Mutating a minibinder against a Tenacibaculum Rieske domain-containing protein

Target sequence: MKKLIAIFCFITTLSCSDNTNINNCFRGVNITTIIDSSLSEHNISPYNLLVPGGYSISFIEGRKILISNLGNNNYRAFDLQCPSKDCTSPMDFNGLKLICSCGGEQYSSLSGCLINDKGECVGSSSCSALMYFVTYLGNSKLRISI

Starting sequence of the 91-residue minibinder: DQRVVNIAISIVEQAGYLYRQIQREKREKGKLSQEDIEKLVDRNEQYEYLMQDAVEFEFRQKGLPANSPEQRAVIEIVKILIDFLIEVVRQ

Co-folded model of the target and the binder:
């Protein structure tokens, strides 16, 4: 009994240490907010956030954020600030990749990985596109957090 | 199982969106040039590679085993769907 309680507490502690946004190119980003994915700003052409495969780009707490509908109430969000410190222009989104306007670096809009010239993810880099956690709350509401 | 099925459903729904985008471009342009076809094929081949990486990412994020038969099955679904989309582009 006492050993089982100690093991449970240890497991819970490990879960609490899971705040692991290991992205060495971003510091001080602190967003926690709820948005309504049904708003017109998310669903007027070219945007269609309510449809699986659709997306929107909007300013959320002073940051330009891409939100993608992955289907089955799954969403993904990326900050459009280029991971390069010297690039202040937002990345372009072409439906698949995020592209830095300054140096032309490319990132996956699905995982945020840096993409090499062969179209492959470079898995060793800790400098990737900044991904937000997105939780579907029901009634078209999404929680976006870091 | 439910976690794996949910990932597969998401992939199928995203492929449906890509299909509708291809059909919309065909309607708007009437006839795709050979250059347009080659660009769309290349885009879908890049999507296949990036979606395979994304499946591995999703399995890891959801605590599912890496390199499992289930992961390989979902990746095979990706390949089948993208091959279909490439055929649609070439029509």
């Amino acid at each position: 009994m006492k050993k089982l309680i100690a093991i449970f507490c240890f497991i819970t502690t490990l879960s609490c240490s899971d705040n692991t946004n290991i992205n060495n190119c971003f510091r001080g980003v602190n967003i926690t907010t709820i948005i309504d994915s049904s708003l017109s700003e998310h669903n007027i052409s070219p945007y269609n956030l309510l449809v699986p495969g659709g997306y929107s780009i909007s300013f959320i707490e002073g940051r330009k954020i891409l939100i993608s509908n992955l289907g089955n109430n799954n969403y993904r969000a990326f900050d459009l600030q280029c991971p390069s410190k010297d690039c202040t222009s937002p990345m372009d989104f072409n439906g698949l990749k995020l592209i830095c306007s300054c140096g032309g670096e490319q990132y996956s809009s699905l995982s945020g990985c840096l993409i090499n010239d062969k179209g492959e993810c470079v898995g060793s880099s800790s400098c990737s596109a900044l991904m937000y956690f997105v939780t579907y709350l029901g009634n078209s509401k999404l929680r976006i957090s870091i | 199982d439910q976690r794996v099925v949910n990932i597969a459903i998401s992939i199928v729904e995203q492929a449906g969106y890509l299909y509708r985008q291809i059909q919309r471009e065909k309607r708007e342009k009437g006839k795709l040039s050979q250059e347009d076809i080659e660009k769309l094929v290349d885009r879908n081949e890049q999507y296949e590679y990036l979606m395979q990486d994304a499946v591995e990412f999703e399995f890891r994020q959801k605590g599912l085993p890496a390199n499992s038969p289930e992961q390989r099955a979902v990746i095979e679904i990706v390949k089948i769907l993208i091959d279909f989309l490439i055929e649609v582009v070439r029509q």

The site on this Rieske domain-containing protein is a patchwork of strands and loops, and the binder lays two helices across it. Helix 1 covers target V51 to G54 and L70 to N72. Helix 2 crosses a more hydrophobic patch around target L96, L110, I115 and M131, bordered by the positive charges of K97 and R76.

Every structure and every verdict on binding here comes from computation, not from experiment. Each mutant is built on the best design so far, the baseline, and compared with it.

With L50Y, the predicted association with the target deteriorates sharply. In the starting design, binder L50 sits on helix 2 against target L96 and I115, an aliphatic side chain among its own kind. The tyrosine mutant cannot be placed reliably on the target, so there are no new contacts to read. A rigid ring tipped with a hydroxyl is probably too much for this space.

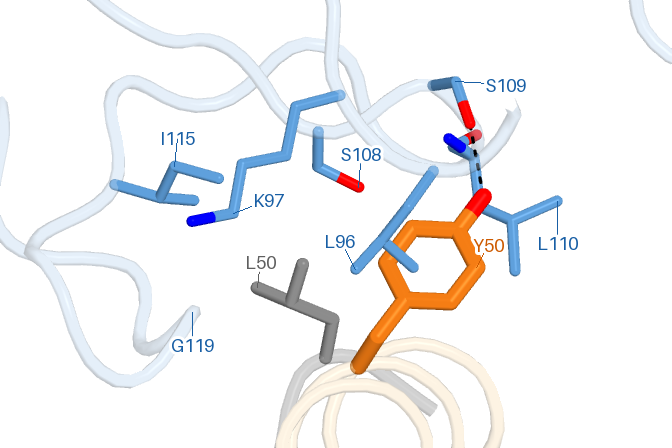
L50Y near target L96, K97, L110 and I115, with the old side chain in gray, the new one in orange and the target's residues in blue. In every panel, a dashed line is a polar contact in that particular model; a bond that most other predictions lack is treated as absent in the text.

In the presence of R20N, modelled binding appears diminished. Binder R20, on helix 1, only grazes target V51 and P52, and the shorter asparagine makes no lasting contact. So slight a loss hardly explains the result, though the arginine's charge or its greater liking for a helix may matter.

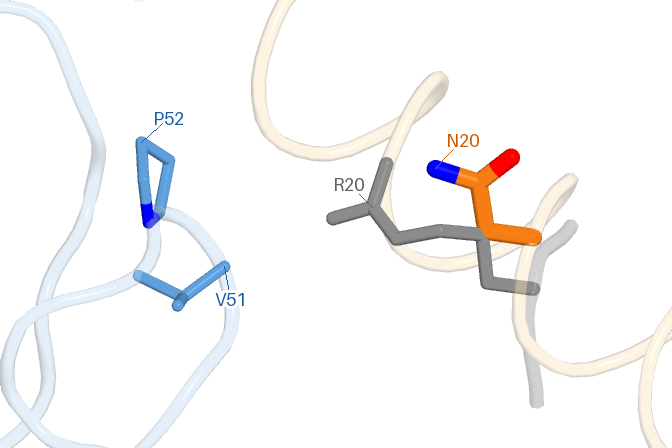
R20N beside target V51 and P52.

By the model's reckoning, L50M is about as good a binder as the baseline. Methionine keeps target L96 and exchanges I115 for S108 and G119, while binder Y47 picks up target L110. A flexible, nonpolar chain seems to fit where tyrosine does not, but with no clear gain, leucine stays.

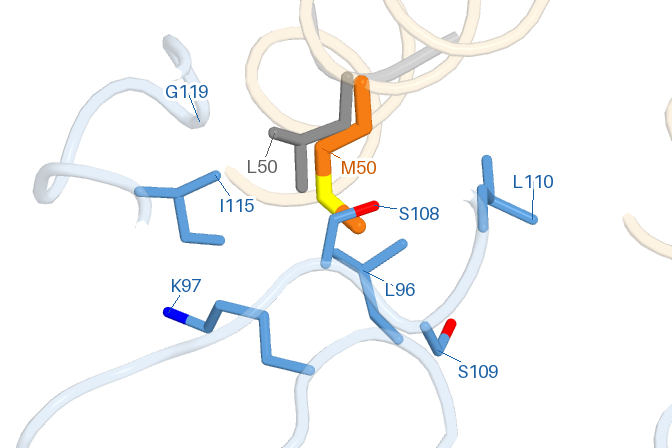
L50M among target L96, S108, I115 and G119.

With E58S, the computed association falls off steeply. Binder E58, on helix 2, forms a salt bridge with R76 on a target strand. Serine has neither the charge nor the reach for that, and the mutant yields no trustworthy complex, which suggests that the ion pair helps locate the helix.

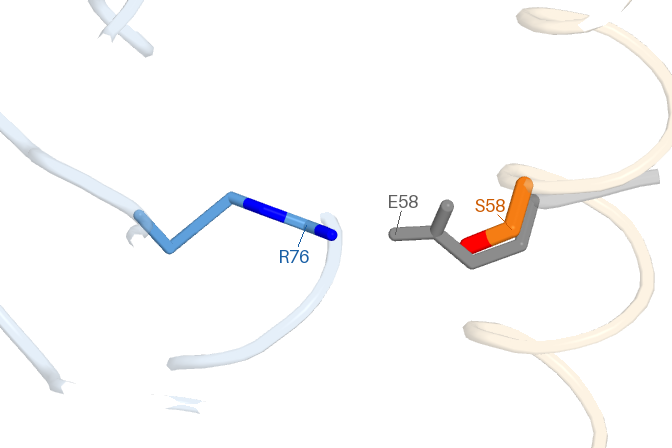
E58S opposite target R76.

In the presence of E58R, predicted binding appears greatly diminished as well. Arginine has ample length, but it replaces the acid facing target R76 with a second positive charge. No dependable arrangement emerges, as one might expect when attraction turns into repulsion.

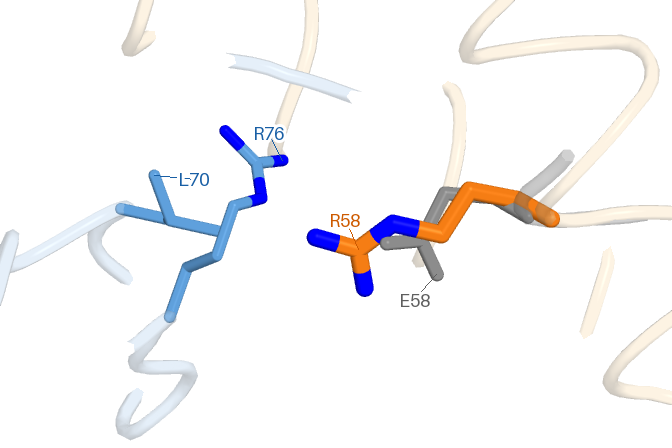
E58R with target L70 and R76.

The model reckons Y49N a weaker binder than the baseline. Binder Y49, on helix 2, merely brushes target G119, whereas asparagine hydrogen-bonds to the backbone of K118 and lies against G119 and E120. Binder S10, Q14 and E45 also gain packing. On helix 1, however, E13 loses its contact with target G71 and its bond to the N72 backbone, and Q14 loses its bond to the L70 backbone. The local gain may be outweighed by these distant losses.

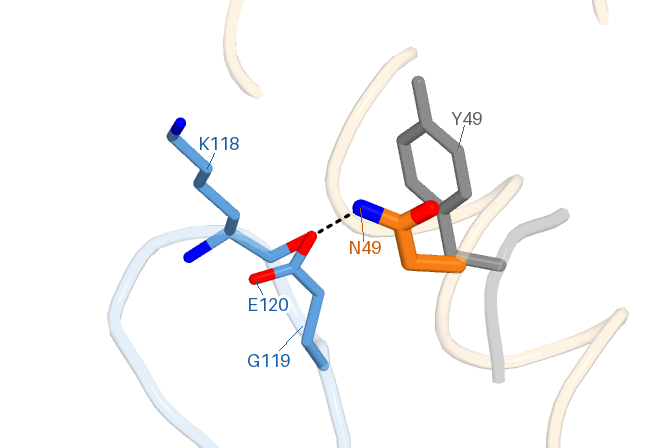
Y49N beside target K118, G119 and E120.

With E13Y, the modelled association deteriorates badly. Binder E13, on helix 1, rests against target P52 and G71 and hydrogen-bonds to the backbone of N72. Tyrosine keeps the packing but not the bond. Nearby, binder Q14 lets go of target L70 and binder Y17 of P52, so the ring seems to unseat this stretch of the helix.

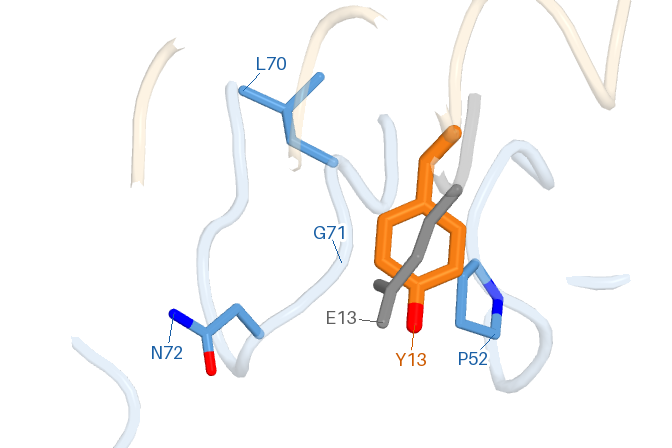
E13Y among target P52, L70, G71 and N72.

In the presence of F57A, computed binding appears reduced. Binder F57, on helix 2, lays its ring against target S111 and M131, and alanine holds on to neither. Elsewhere, binder S10 switches its hydrogen bonding from the target L70 backbone to the G71 backbone and N74, and binder Y47 meets L110. These adjustments apparently do not repay the lost hydrophobic cover.

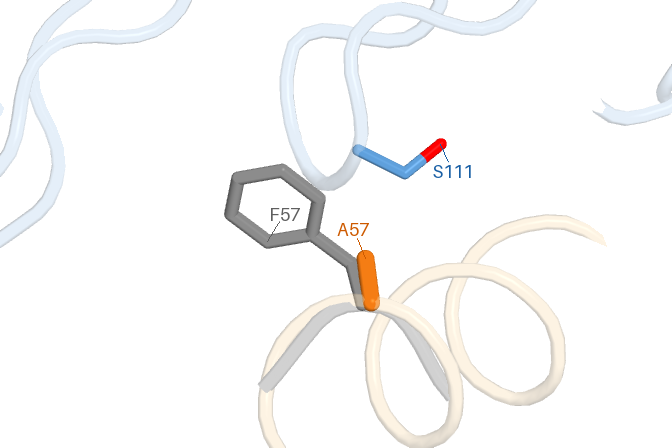
F57A near target S111, with the old binder laid onto the new pose.

By the model's reckoning, Q14M is a far weaker binder than the baseline. Binder Q14, on helix 1, both leans on target L70 and hydrogen-bonds to its backbone. Methionine is similar in size but has no amide, and the mutant finds no convincing position on the target. Nonpolar contact alone is probably not enough beside this strand.

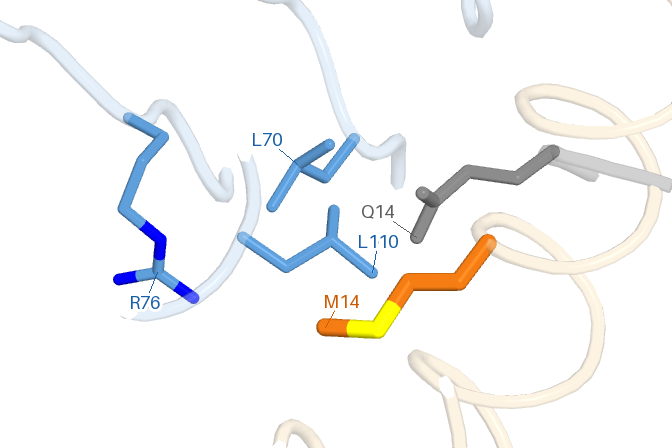
Q14M with target L70, R76 and L110.

With S10H, the predicted association is much poorer. Binder S10, a turn before Q14, also hydrogen-bonds to the target L70 backbone. Histidine can form hydrogen bonds too, yet no reliable complex results. The likely trouble is bulk, since the helix comes close enough here for a serine to reach the target's main chain.

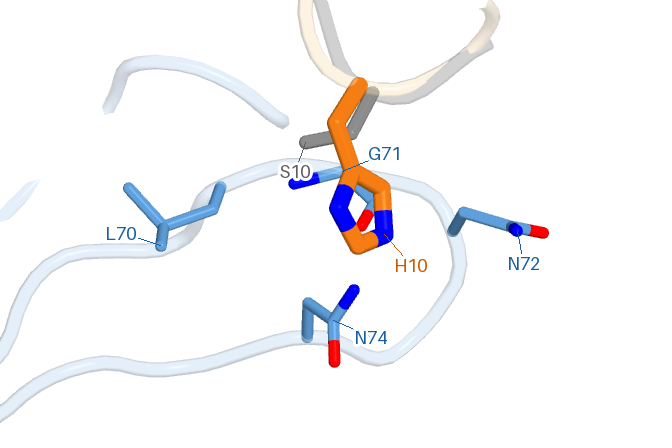
S10H near target L70, G71, N72 and N74, with the mutant laid onto the earlier design's pose.

In the presence of E58W, modelled binding appears severely diminished. Tryptophan gives up the salt bridge to target R76, and although an aromatic ring can stack against arginine, the mutant does not settle into a credible complex. Small, positive and aromatic replacements all fare alike, which points to the negative charge as what matters.

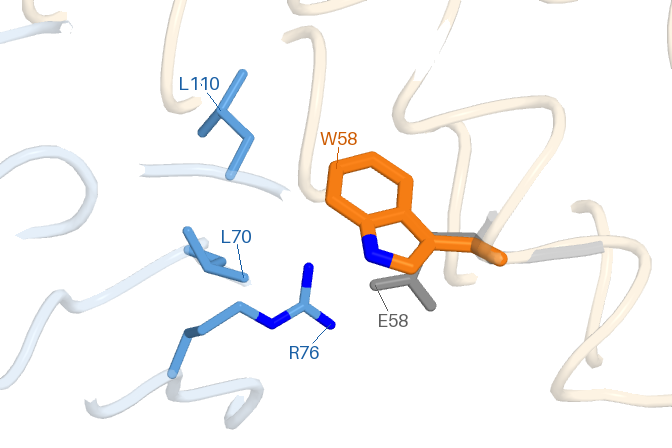
E58W near target L70, R76 and L110, with the mutant laid onto the earlier design's pose.

The model reckons N44L a stronger binder than the baseline. Neither asparagine nor leucine at this helix 2 position keeps in touch with the target, and the only contact gained is between neighbouring binder R43 and target L96. Leucine favors a helix more than asparagine does, so it may steady the binder from within, though the contacts cannot establish that. N44L is carried forward as the new baseline.

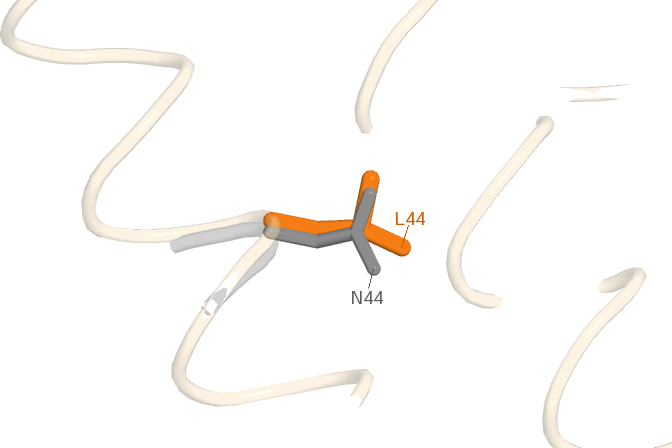
N44L, with no target residue close enough to be drawn.

With Y49K, the predicted association improves. In the N44L baseline, binder Y49 lies against target G119 and E120, and lysine trades this for a hydrogen bond to the K118 backbone. Binder R43, Q46 and L50 lose their packing with target L96, K118 and G119, respectively.

Asparagine made a bond to the same backbone and did worse in the starting design, so that bond alone is no explanation. Lysine suits a helix better and may reach the loop without disturbing helix 1, whose hydrogen bonds survive here. Y49K joins N44L in the baseline.

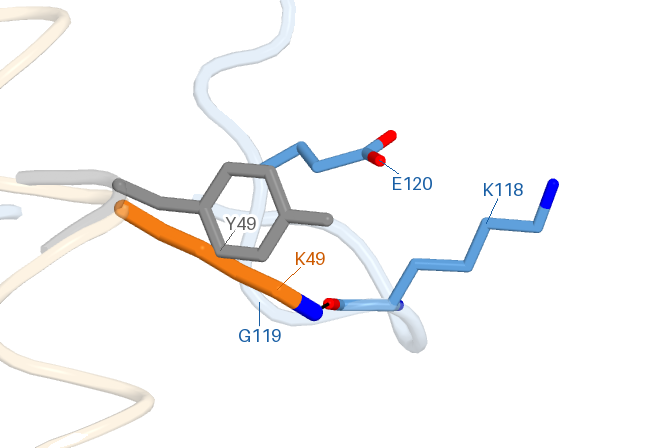
Y49K beside target K118, G119 and E120.

In the presence of Q46I, computed binding appears essentially unaffected. Binder Q46, on helix 2, hydrogen-bonds to target K97, whereas isoleucine nestles against L96, K97 and K118. Binder R43 regains target L96, and K49 and L50 touch G119, but K49 loses its bond to the K118 backbone. Packing seems to balance the lost polar contacts, and the baseline keeps glutamine.

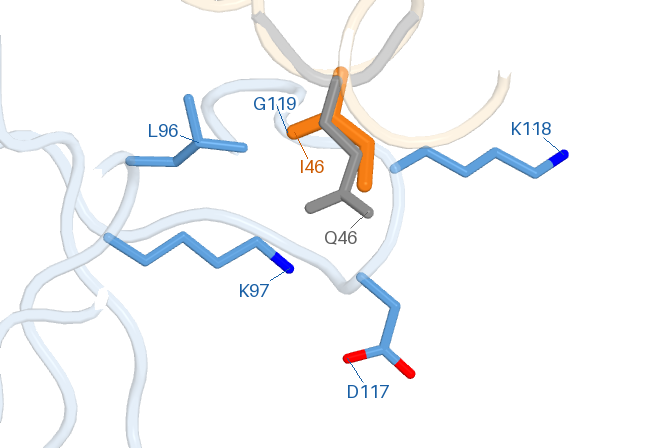
Q46I among target L96, K97, K118 and G119.

By the model's reckoning, Q46F binds far more weakly than the baseline. Phenylalanine gives up the hydrogen bond to target K97, and the mutant cannot be positioned with confidence. Since isoleucine manages without that bond, the size and stiffness of the ring are the likelier cause.

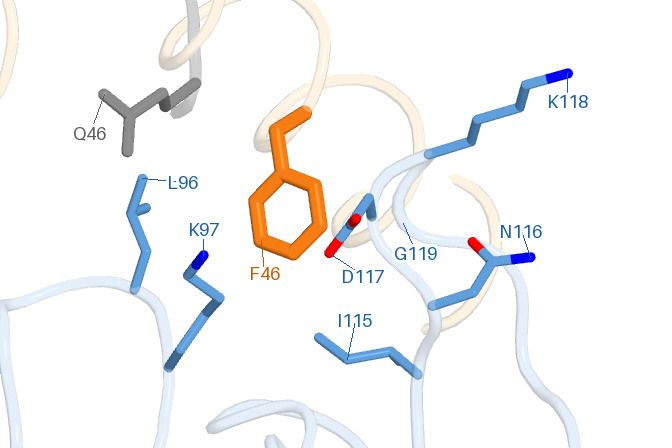
Q46F near target L96, K97, I115 and K118.

With Q46W, the modelled association again deteriorates sharply. Tryptophan is larger still and, like glutamine, has an NH group, but it has no carbonyl to accept a bond from target K97. No believable complex is obtained, consistent with limited room at this position.

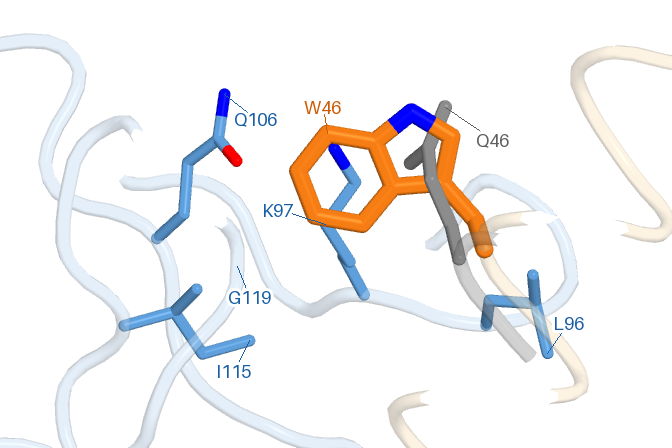
Q46W near target L96, K97, Q106 and I115.

In the presence of F57S, predicted binding appears greatly diminished. Where phenylalanine covers target S111 and M131, serine only skims them and R76. Binder Y17 loses target G54 and binder L50 loses S108, while E13 gains packing with N72. As with alanine, the missing ring is the probable cause. A polar group may suit the spot even less, though the two mutants have different baselines.

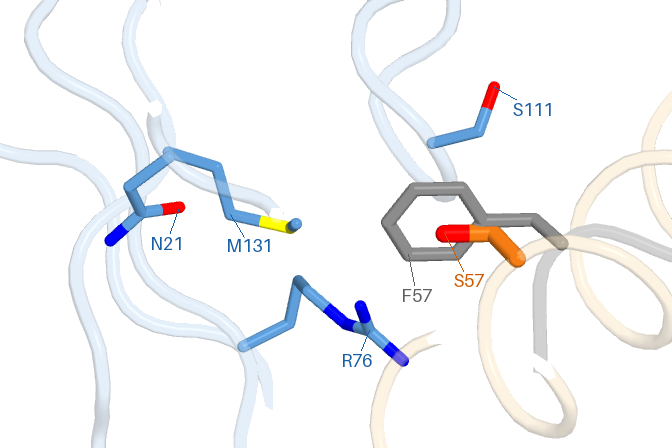
F57S with target N21, R76, S111 and M131.

The model reckons Q46V a weaker binder than the baseline. Valine touches target L96 and G119 but loses the hydrogen bond to K97 and, unlike isoleucine, does not lie against that lysine or K118. One carbon shorter, it seems to offer too little packing in exchange.

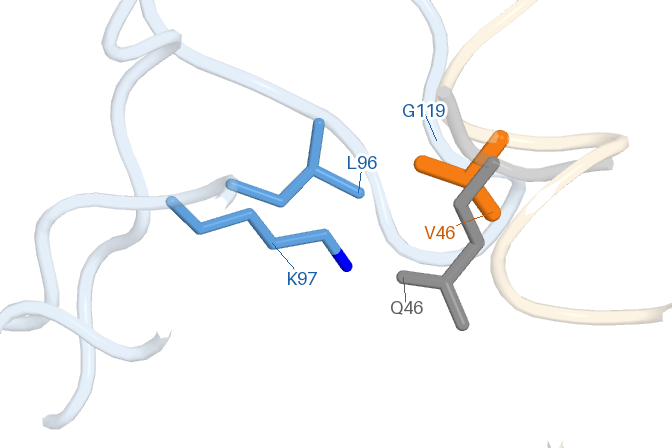
Q46V beside target L96, K97 and G119.

With F57K, the computed association drops heavily. Lysine replaces the ring over target S111 and M131 with a slender, charged chain, and the mutant has no well-defined place on the target. Length apparently cannot substitute for a broad nonpolar face, and the nearby positive charge of target R76 may add a penalty.

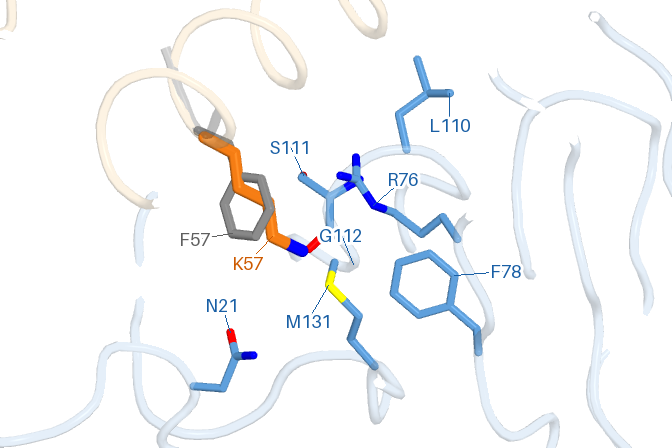
F57K near target R76, L110, S111 and M131, with the mutant laid onto the earlier design's pose.

The best design overall carries N44L and Y49K. It is predicted to bind far better than the starting design, and its interface is modelled with confidence.

Final sequence: DQRVVNIAISIVEQAGYLYRQIQREKREKGKLSQEDIEKLVDRLEQYEKLMQDAVEFEFRQKGLPANSPEQRAVIEIVKILIDFLIEVVRQ

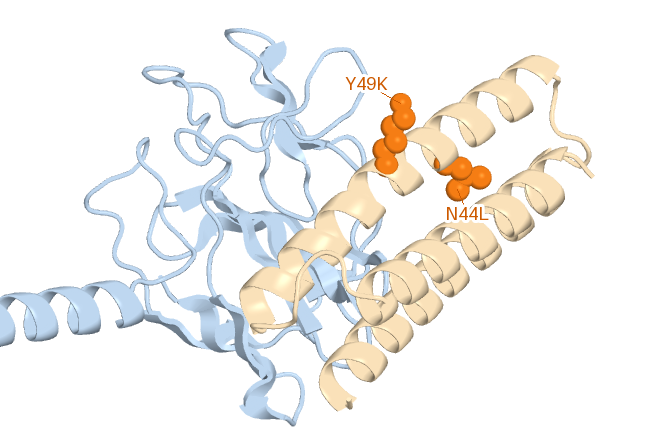
The final complex, with the target in pale blue, the binder in pale orange and the side chains changed by N44L and Y49K as orange spheres.

On helix 1, the predictions favor polar side chains that fit the target's backbone: a small S10, now bonded to G71 and N74, E13 bonded to N72, and Q14 bonded to L70. They disfavor rings at binder positions 10 and 13 and methionine at 14, and prefer arginine to asparagine at 20. Binder N6 and I9 meet target N72, and Y17 covers V51 to G54, but these were not varied.

On helix 2, they favor an acidic E58 facing target R76, an aromatic F57 over S111 and M131, and leucine or methionine at binder position 50 against target L96. Position 46 takes glutamine or isoleucine beside target K97. Lysine does best at 49, by the target K118 loop, and leucine helps at 44 without touching the target. Binder Y47 on target L96, M51 and A54 on L110, and D53 bonded to S111 complete this face, also untested. The changes to avoid, by these predictions, are removing the charge at 58, making 57 small or charged, putting aromatic rings at 46 or 50, and using valine at 46 or asparagine at 49.